Nanobody design against a GYD domain-containing protein

The target is a GYD domain-containing protein from Trebonia sp., and the sequence shown may be just one domain of it.

Target sequence: MSTYLYHLVQTPATLAKLIAAPEDRRQTIEPIYKAVGGSVLGFWYGVGGTDVYVLGDLPDDVVATALATRVTSSGAFSSVTTTKLLTVADMLTALGGSAATAAYRAPGEPA

Starting nanobody, numbered sequentially along the chain: DVQLQASGGGSVQAGGSLRLSCVASQNVSRFLLLGWYRQVPGSQRERVALIVLDSVTYAGSVEGRFTISRDNAKNSIYLQMNNLKPEDSAVYYCRADLFFSYWGQGTQVTVSS

Predicted complex (target, then binder):
């Protein structure tokens, strides 16, 4: 289980359809995430309405990519960007690995 | 637009089997979600079975008795319904999602005791 941020840019055609028939897109995608064992953590629009940001948990990179590629192939978005995120706990673990590396000193280096 | 044609409904006695079919106007491998829902008069449509990407889920009331599948070569999804019960009587609708949701016209399933 990992956390992913999608940034999606809606096309003018998609916006035209949503203006004609507004819908709660978060409610539409929540069952999709649930069915693959994930969950939606947040759903936002950028001011102006063309940018969509979806934060959620998904099982792995393959599932996240499979979702992104289908969304991209729908033609509803001109851009779909996937960012895999580290938790604070993950980052602390990574920094602890740097602490283990810091125990190594080259000859002549100060402590 | 996506068009879906559902078929295979009918009348059966309890304990019997039916296979529902739904033919899509596009390659079914492109959809985010493929599924079957059912509705009795006066109630909301309820989820029966979904394929989301490659994950399959079922409503608890049908798990072990119903199987959803797809055939990409025929642009079709199926619902194999075994050990049918009177409470399974409903109109069954297929669903497919790209960005928007698309629905079939429904096919009636009637299970008599």
């Amino acid at each position: 289980m990992s956390t992913y941020l999608y940034h999606l840019v809606q096309t003018p055609a998609t916006l035209a359809k949503l203006i004609a028939a507004p819908e709660d897109r978060r409610q539409t995608i929540e069952p999709i995430y649930k069915a693959v064992g994930g969950s939606v953590l947040g759903f936002w629009y950028g001011v102006g309405g063309t940018d969509v940001y979806v934060l959620g948990d998904l099982p792995d990179d393959v599932v996240a990519t499979a979702l992104a590629t289908r969304v991209t192939s729908s033609g509803a978005f001109s851009s779909v960007t996937t960012t895999k995120l580290l938790t604070v706990a993950d980052m602390l673990t990574a920094l602890g690995g740097s602490a283990a590396t810091a125990a190594y000193r080259a000859p002549g280096e100060p402590a | 637009d996506v068009q879906l044609q559902a078929s295979g409904g009918g009348s059966v006695q309890a304990g019997g089997s039916l296979r529902l079919s739904c033919v899509a106007s596009q390659n079914v491998s492109r959809f985010l979600l493929l599924g079957w829902y059912r509705q009795v008069p006066g109630s909301q449509r309820e989820r029966v079975a979904l394929i989301v990407l490659d994950s399959v889920t079922y409503a608890g009331s049908v798990e072990g008795r119903f199987t959803i599948s797809r055939d990409n070569a025929k642009n079709s999804i199926y619902l194999q319904m075994n050990n049918l019960k009177p409470e399974d009587s409903a109109v069954y609708y297929c669903r497919a999602d790209l960005f928007f949701s698309y629905w079939g016209q429904g096919t009636q399933v009637t299970v008599s005791s």

Every structure and effect described here comes from a computed prediction of the interface, and none has been measured.

The first mutant is F99W, in CDR3, which is predicted to make a tighter binder than the starting design. The phenylalanine lies against the target's T14, L18, R25, A76 and F77. Tryptophan gives up T14 and L18 but reaches I29 and V71, and the backbone hydrogen bond to R25 survives. Elsewhere, the binder's S29 gains a backbone hydrogen bond to target R70, its L98 meets target S74, and its F100 trades target E23 for T14. The larger ring probably fills this mostly nonpolar site more completely. F99W is carried forward, and this mutant becomes the working design.

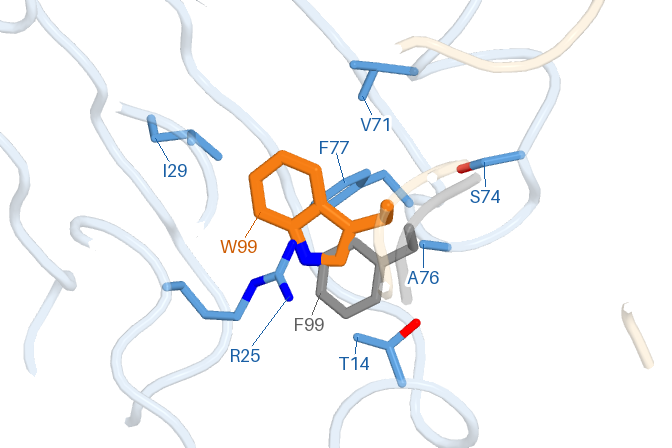
F99W beside target residues including R25, I29, V71, A76 and F77, with the old side chain in gray, the new one in orange and the target's residues in blue. Each close-up shows one of several predicted models, with close polar atoms joined by dashes; a bond that most other predictions lack is treated as absent in the text.

R30T, in CDR1, probably gives a worse binder than the working design, according to the prediction. The arginine donates a hydrogen bond to the backbone of target S73, whereas threonine only grazes S73 and R70. The binder's W99 also loses touch with target V71. Threonine can form hydrogen bonds too, but it seems too short to make this one, so R30 stays.

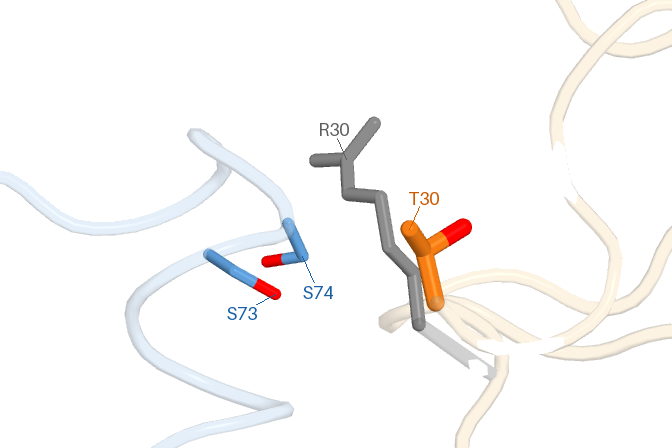
R30T with target residues S73 and S74.

L53R, in CDR2, is expected to make the binder hold the target far less tightly. The leucine rests on A66, L67 and R70 along a target helix. With arginine, no reliable bound arrangement emerges, so there are no new contacts to interpret. A plausible cause is that the edit pushes a positive charge onto a greasy surface, close to the target's own positively charged R70. The edit is dropped.

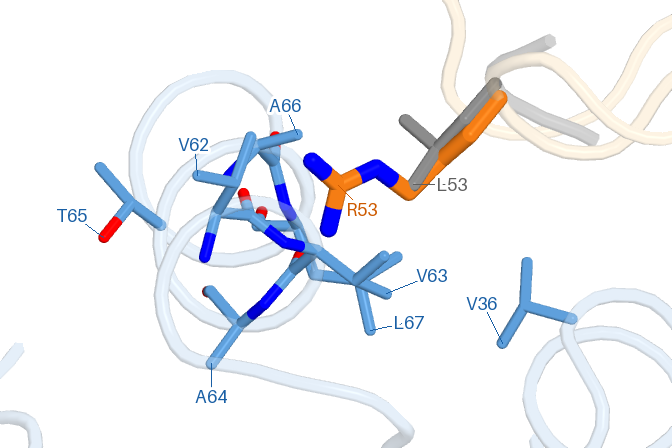
L53R laid onto the earlier design's pose, with target residues including V36, V63, A66 and L67.

With L98D, in CDR3, predicted binding is worse than that of the working design. Leucine and aspartate both touch target S74, while the binder's neighboring W99 shifts, leaving target I29 and meeting F43. The contacts explain little here, though a charge that finds no partner may be costly to shield from water and may unsettle the loop. L98 is retained.

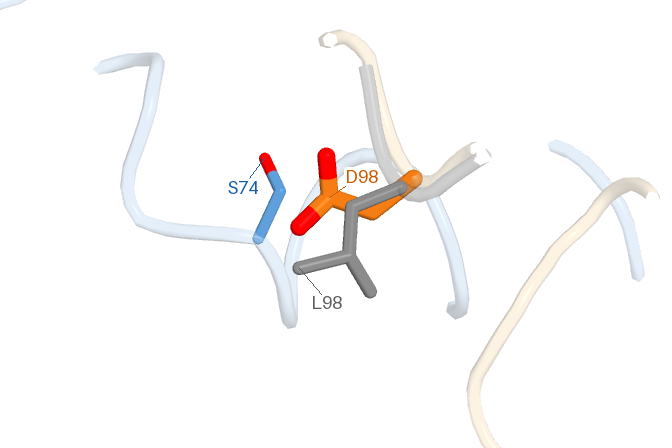
L98D with target residue S74.

F100K, also in CDR3, greatly weakens binding in the model. The phenylalanine covers the target's T14, K17 and L18, and the lysine mutant cannot be placed on the target with confidence. Lysine offers no flat face to lay over L18 and the carbon chain of K17, and its charge may repel the target's K17 and nearby R25. The working design is unchanged.

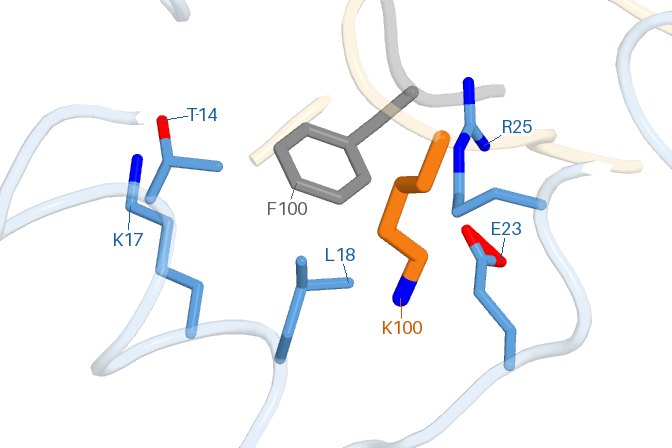
F100K with target residues T14, K17, L18, E23 and R25.

At the same position, F100W is predicted to leave the binder neither tighter nor looser than the working design. Tryptophan preserves the packing against target T14, K17 and L18 and extends to R25. The patch apparently accepts either aromatic ring, but the extra area brings no clear return, and F100 stays.

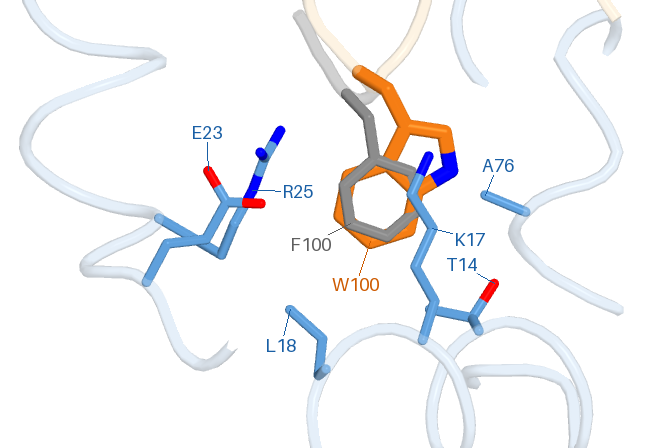
F100W with target residues including T14, K17, L18 and R25.

Back in CDR2, L53W is modelled as a poorer binder. Where leucine touches the target's A66, L67 and R70, tryptophan leaves R70, spreads onto I32, V36 and V63, and makes a hydrogen bond to the backbone of I32. The rest of the interface shifts around it. The binder's S29 loses its hydrogen bond to target R70, its L33 comes off target I32, and its V52 comes off target V36, although its W99 picks up the target's F43 and V52. The bulky ring seems to win its contacts at the expense of other residues, and it is not kept.

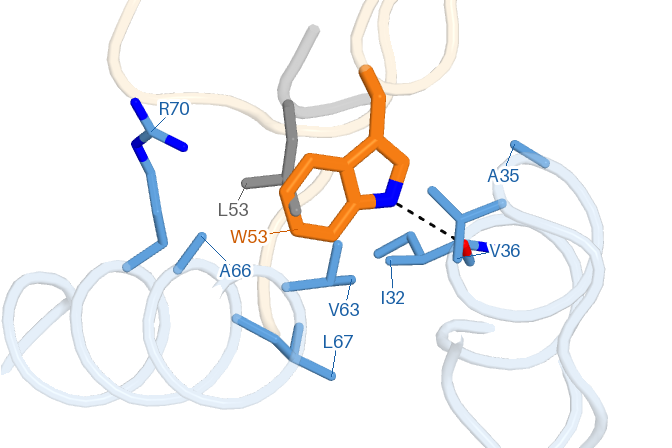
L53W with target residues including I32, V36, V63, A66, L67 and R70.

With S55H, further along CDR2, the binder is expected to stick to the target about as well as before. Serine touches target V36, and histidine does the same without reaching anything new. A fairly polar ring probably has little more to offer a valine than a hydroxyl does. The edit is not carried forward.

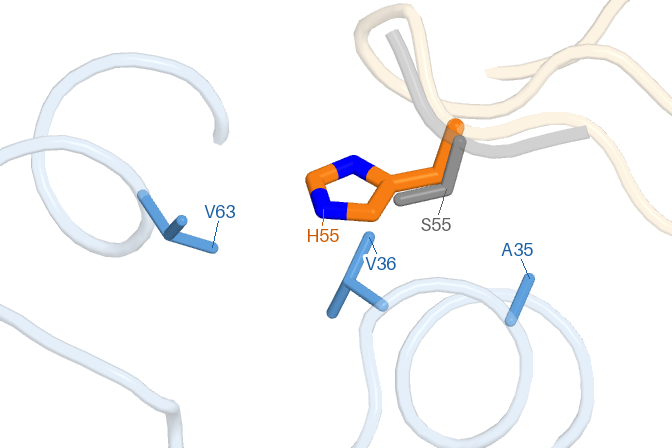
S55H with target residues A35, V36 and V63.

After S55F, predicted binding is far better than that of the working design. Serine meets only target V36, while phenylalanine also lies against A35 and V63, spanning nonpolar side chains from two target helices. Since histidine makes no difference here, a ring alone is evidently not enough, and the gain likely comes from one hydrophobic enough to bury this patch. S55F joins F99W in the working design.

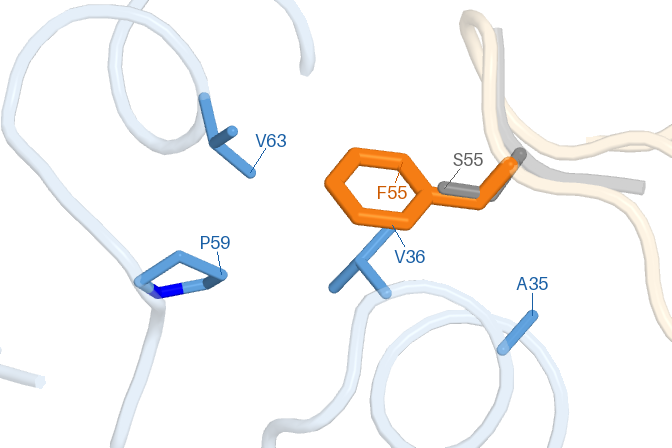
S55F with target residues A35, V36, P59 and V63.

W99D weakens the computed binding. Aspartate keeps the backbone hydrogen bond to target R25 and the contact with A76, and it forms a salt bridge with K17. However, it gives up tryptophan's packing against the target's R25, I29, V71 and F77. The binder's S29 also loses its hydrogen bond to target R70, and its L53 slips off target V63. A salt bridge, which must compete with water, appears to be a poor exchange for a well-filled hydrophobic site. W99 remains.

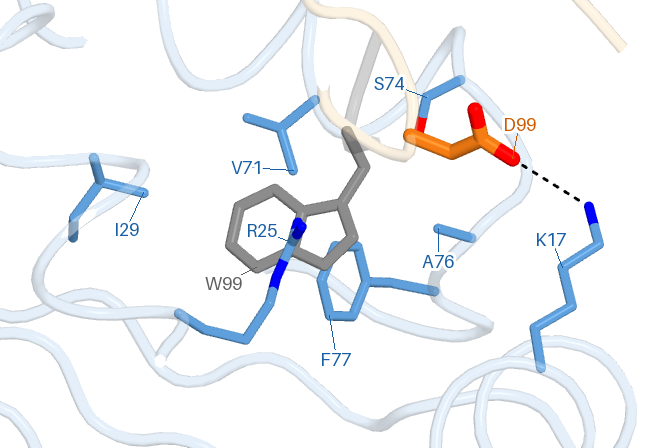
W99D with target residues including K17, R25, I29, V71, A76 and F77.

V52I, in CDR2, is predicted to make the binder much looser than the working design. Valine sits against the target's I32, A35 and V36, and isoleucine, despite being larger, loses V36. The binder's L53 moves from target V63 to V36, its L33 leaves target I32, and its S29 no longer bonds to target R70. This suggests a fit so close that one added carbon displaces both CDR2 and CDR1. A chemically conservative edit can thus be costly, and V52 is kept.

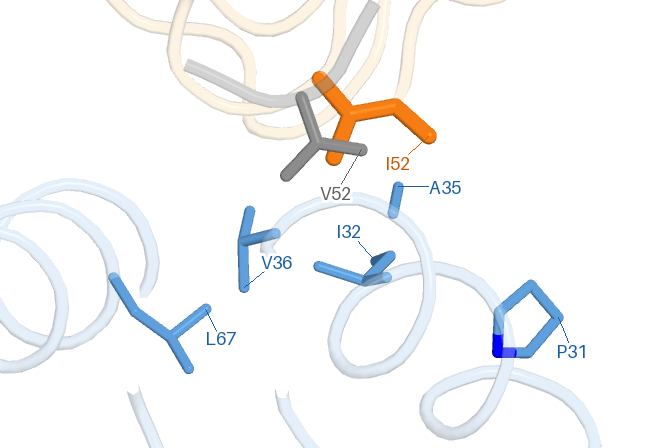
V52I with target residues P31, I32, A35, V36 and L67.

Y102F, in CDR3, is probably a neutral change, going by the prediction. The tyrosine only brushes target K17, and phenylalanine makes no lasting contact with the target. The hydroxyl seems to contribute little from the rim of the interface, and the working design keeps Y102.

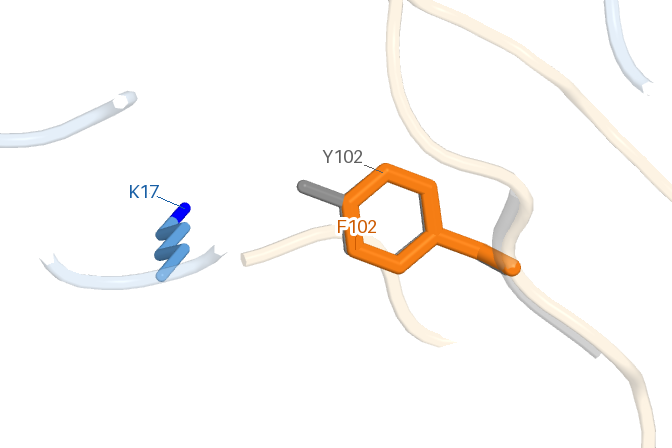
Y102F with target residue K17.

F100L is expected to make the binder stick less tightly. Leucine still touches the target's K17 and L18 but loses T14, and a new hydrogen bond from the binder's R95 to the backbone of target T28 does not make up the difference. Taken with the lysine and tryptophan mutants, this suggests that the patch prefers a broad aromatic face to a smaller aliphatic group or a positive charge. F100 stays in place.

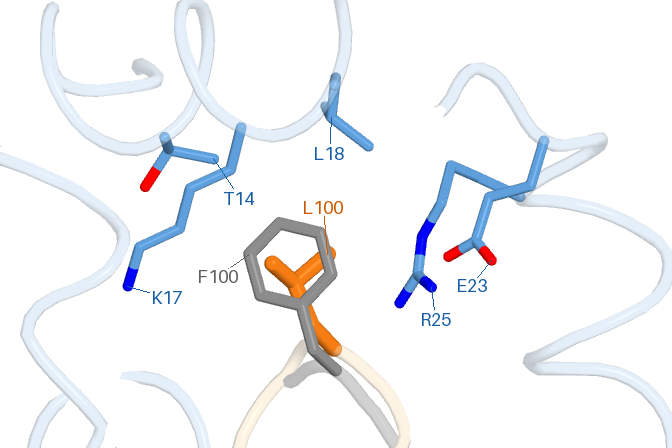
F100L with target residues including T14, K17 and L18.

With L32Y, in CDR1, modelled binding falls below that of the working design. Tyrosine touches the same target residues as leucine, namely I32, L67, R70 and V71, and the binder's L98 even gains a contact with target R70. The contacts do not account for the loss. A rigid ring with a polar tip may simply fit less comfortably between these helices. The edit is set aside.

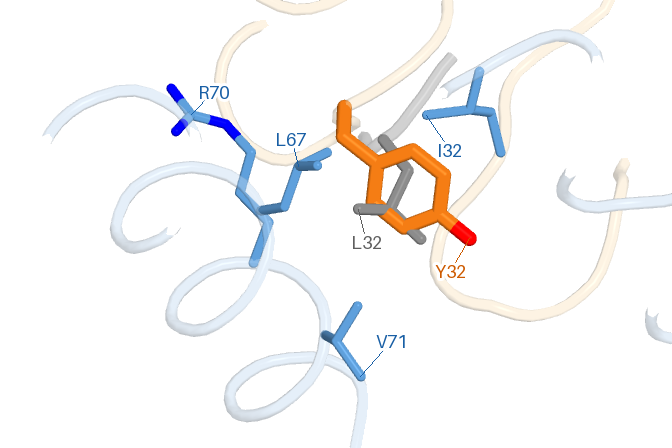
L32Y with target residues I32, L67, R70 and V71.

L53W, now made with F55 present, sharply weakens predicted binding. The leucine in this design lies against the target's V63, A66, L67 and R70. Tryptophan exchanges V63 for V36 and lacks the hydrogen bond to target I32 that it made earlier. The binder's S29 again loses its bond to target R70, and its L32 comes off target L67. The ring seems too large in either setting, and F55 may leave it even less room. L53 is retained.

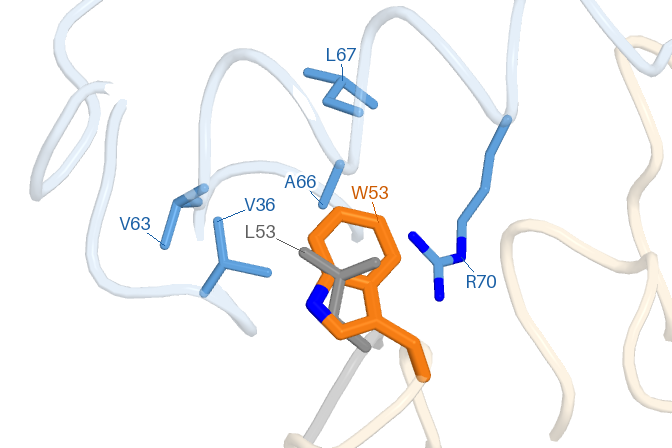
L53W with target residues V36, V63, A66, L67 and R70.

F55V is predicted to give a far looser binder than the working design. Valine touches only target V36, giving up the phenylalanine's hold on A35 and V63. The binder's V52 loses target V36, and its L53 moves from target V63 to V36. A new salt bridge between the binder's D54 and target R70 does not compensate. Valine is nonpolar but short, so together with serine and histidine it suggests that this position needs both reach and hydrophobicity. F55 stays.

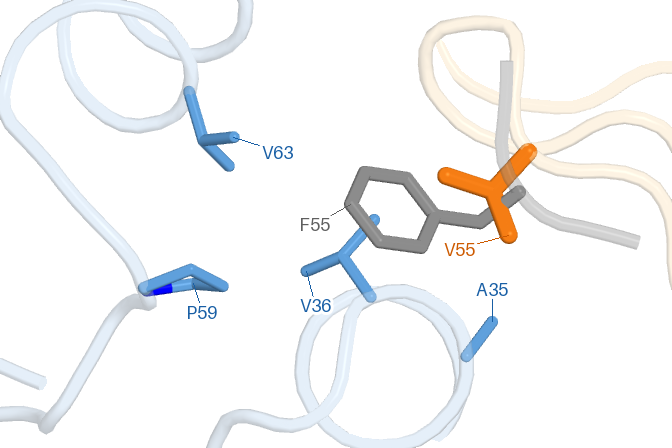
F55V with target residues A35, V36, P59 and V63.

The best design overall carries F99W and S55F. It is predicted to bind far better than the starting nanobody, with a confidently modelled interface.

Final sequence: DVQLQASGGGSVQAGGSLRLSCVASQNVSRFLLLGWYRQVPGSQRERVALIVLDFVTYAGSVEGRFTISRDNAKNSIYLQMNNLKPEDSAVYYCRADLWFSYWGQGTQVTVSS

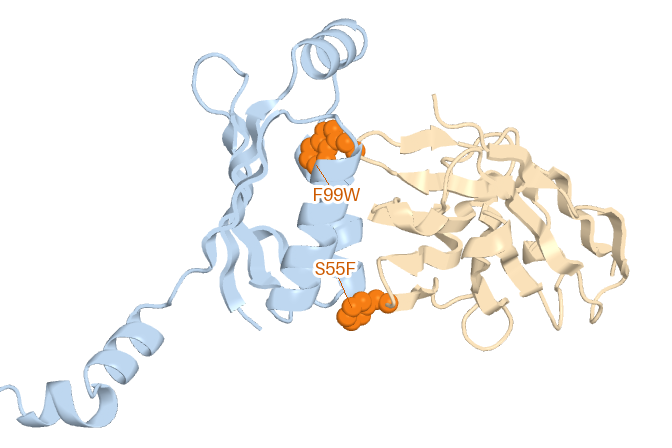
The whole final complex, with the target in pale blue, the binder in pale orange and the side chains that differ from the start as orange spheres.

Against this target, the predictions favor hydrophobic side chains matched closely to the space available. Large aromatics suit three binder positions: phenylalanine at 55 over the target's A35, V36 and V63, tryptophan at 99 among its R25, I29, V71, A76 and F77, and phenylalanine or tryptophan at 100 over its T14, K17 and L18. The binder's L32, V52 and L53, which face the target helices bearing I32, V36, L67 and R70, do best as compact aliphatic residues. The predictions also favor keeping the binder's L98, along with R30 for its long reach to the backbone of target S73. The backbone hydrogen bond from binder S29 to target R70 is worth watching, since it disappears in several of the weaker mutants. The changes to avoid are added bulk at binder positions 32, 52 and 53, small side chains at 55 and 100, and charges like those tried at 53, 98, 99 and 100. Even where a salt bridge forms, it is not predicted to repay the loss of nonpolar packing.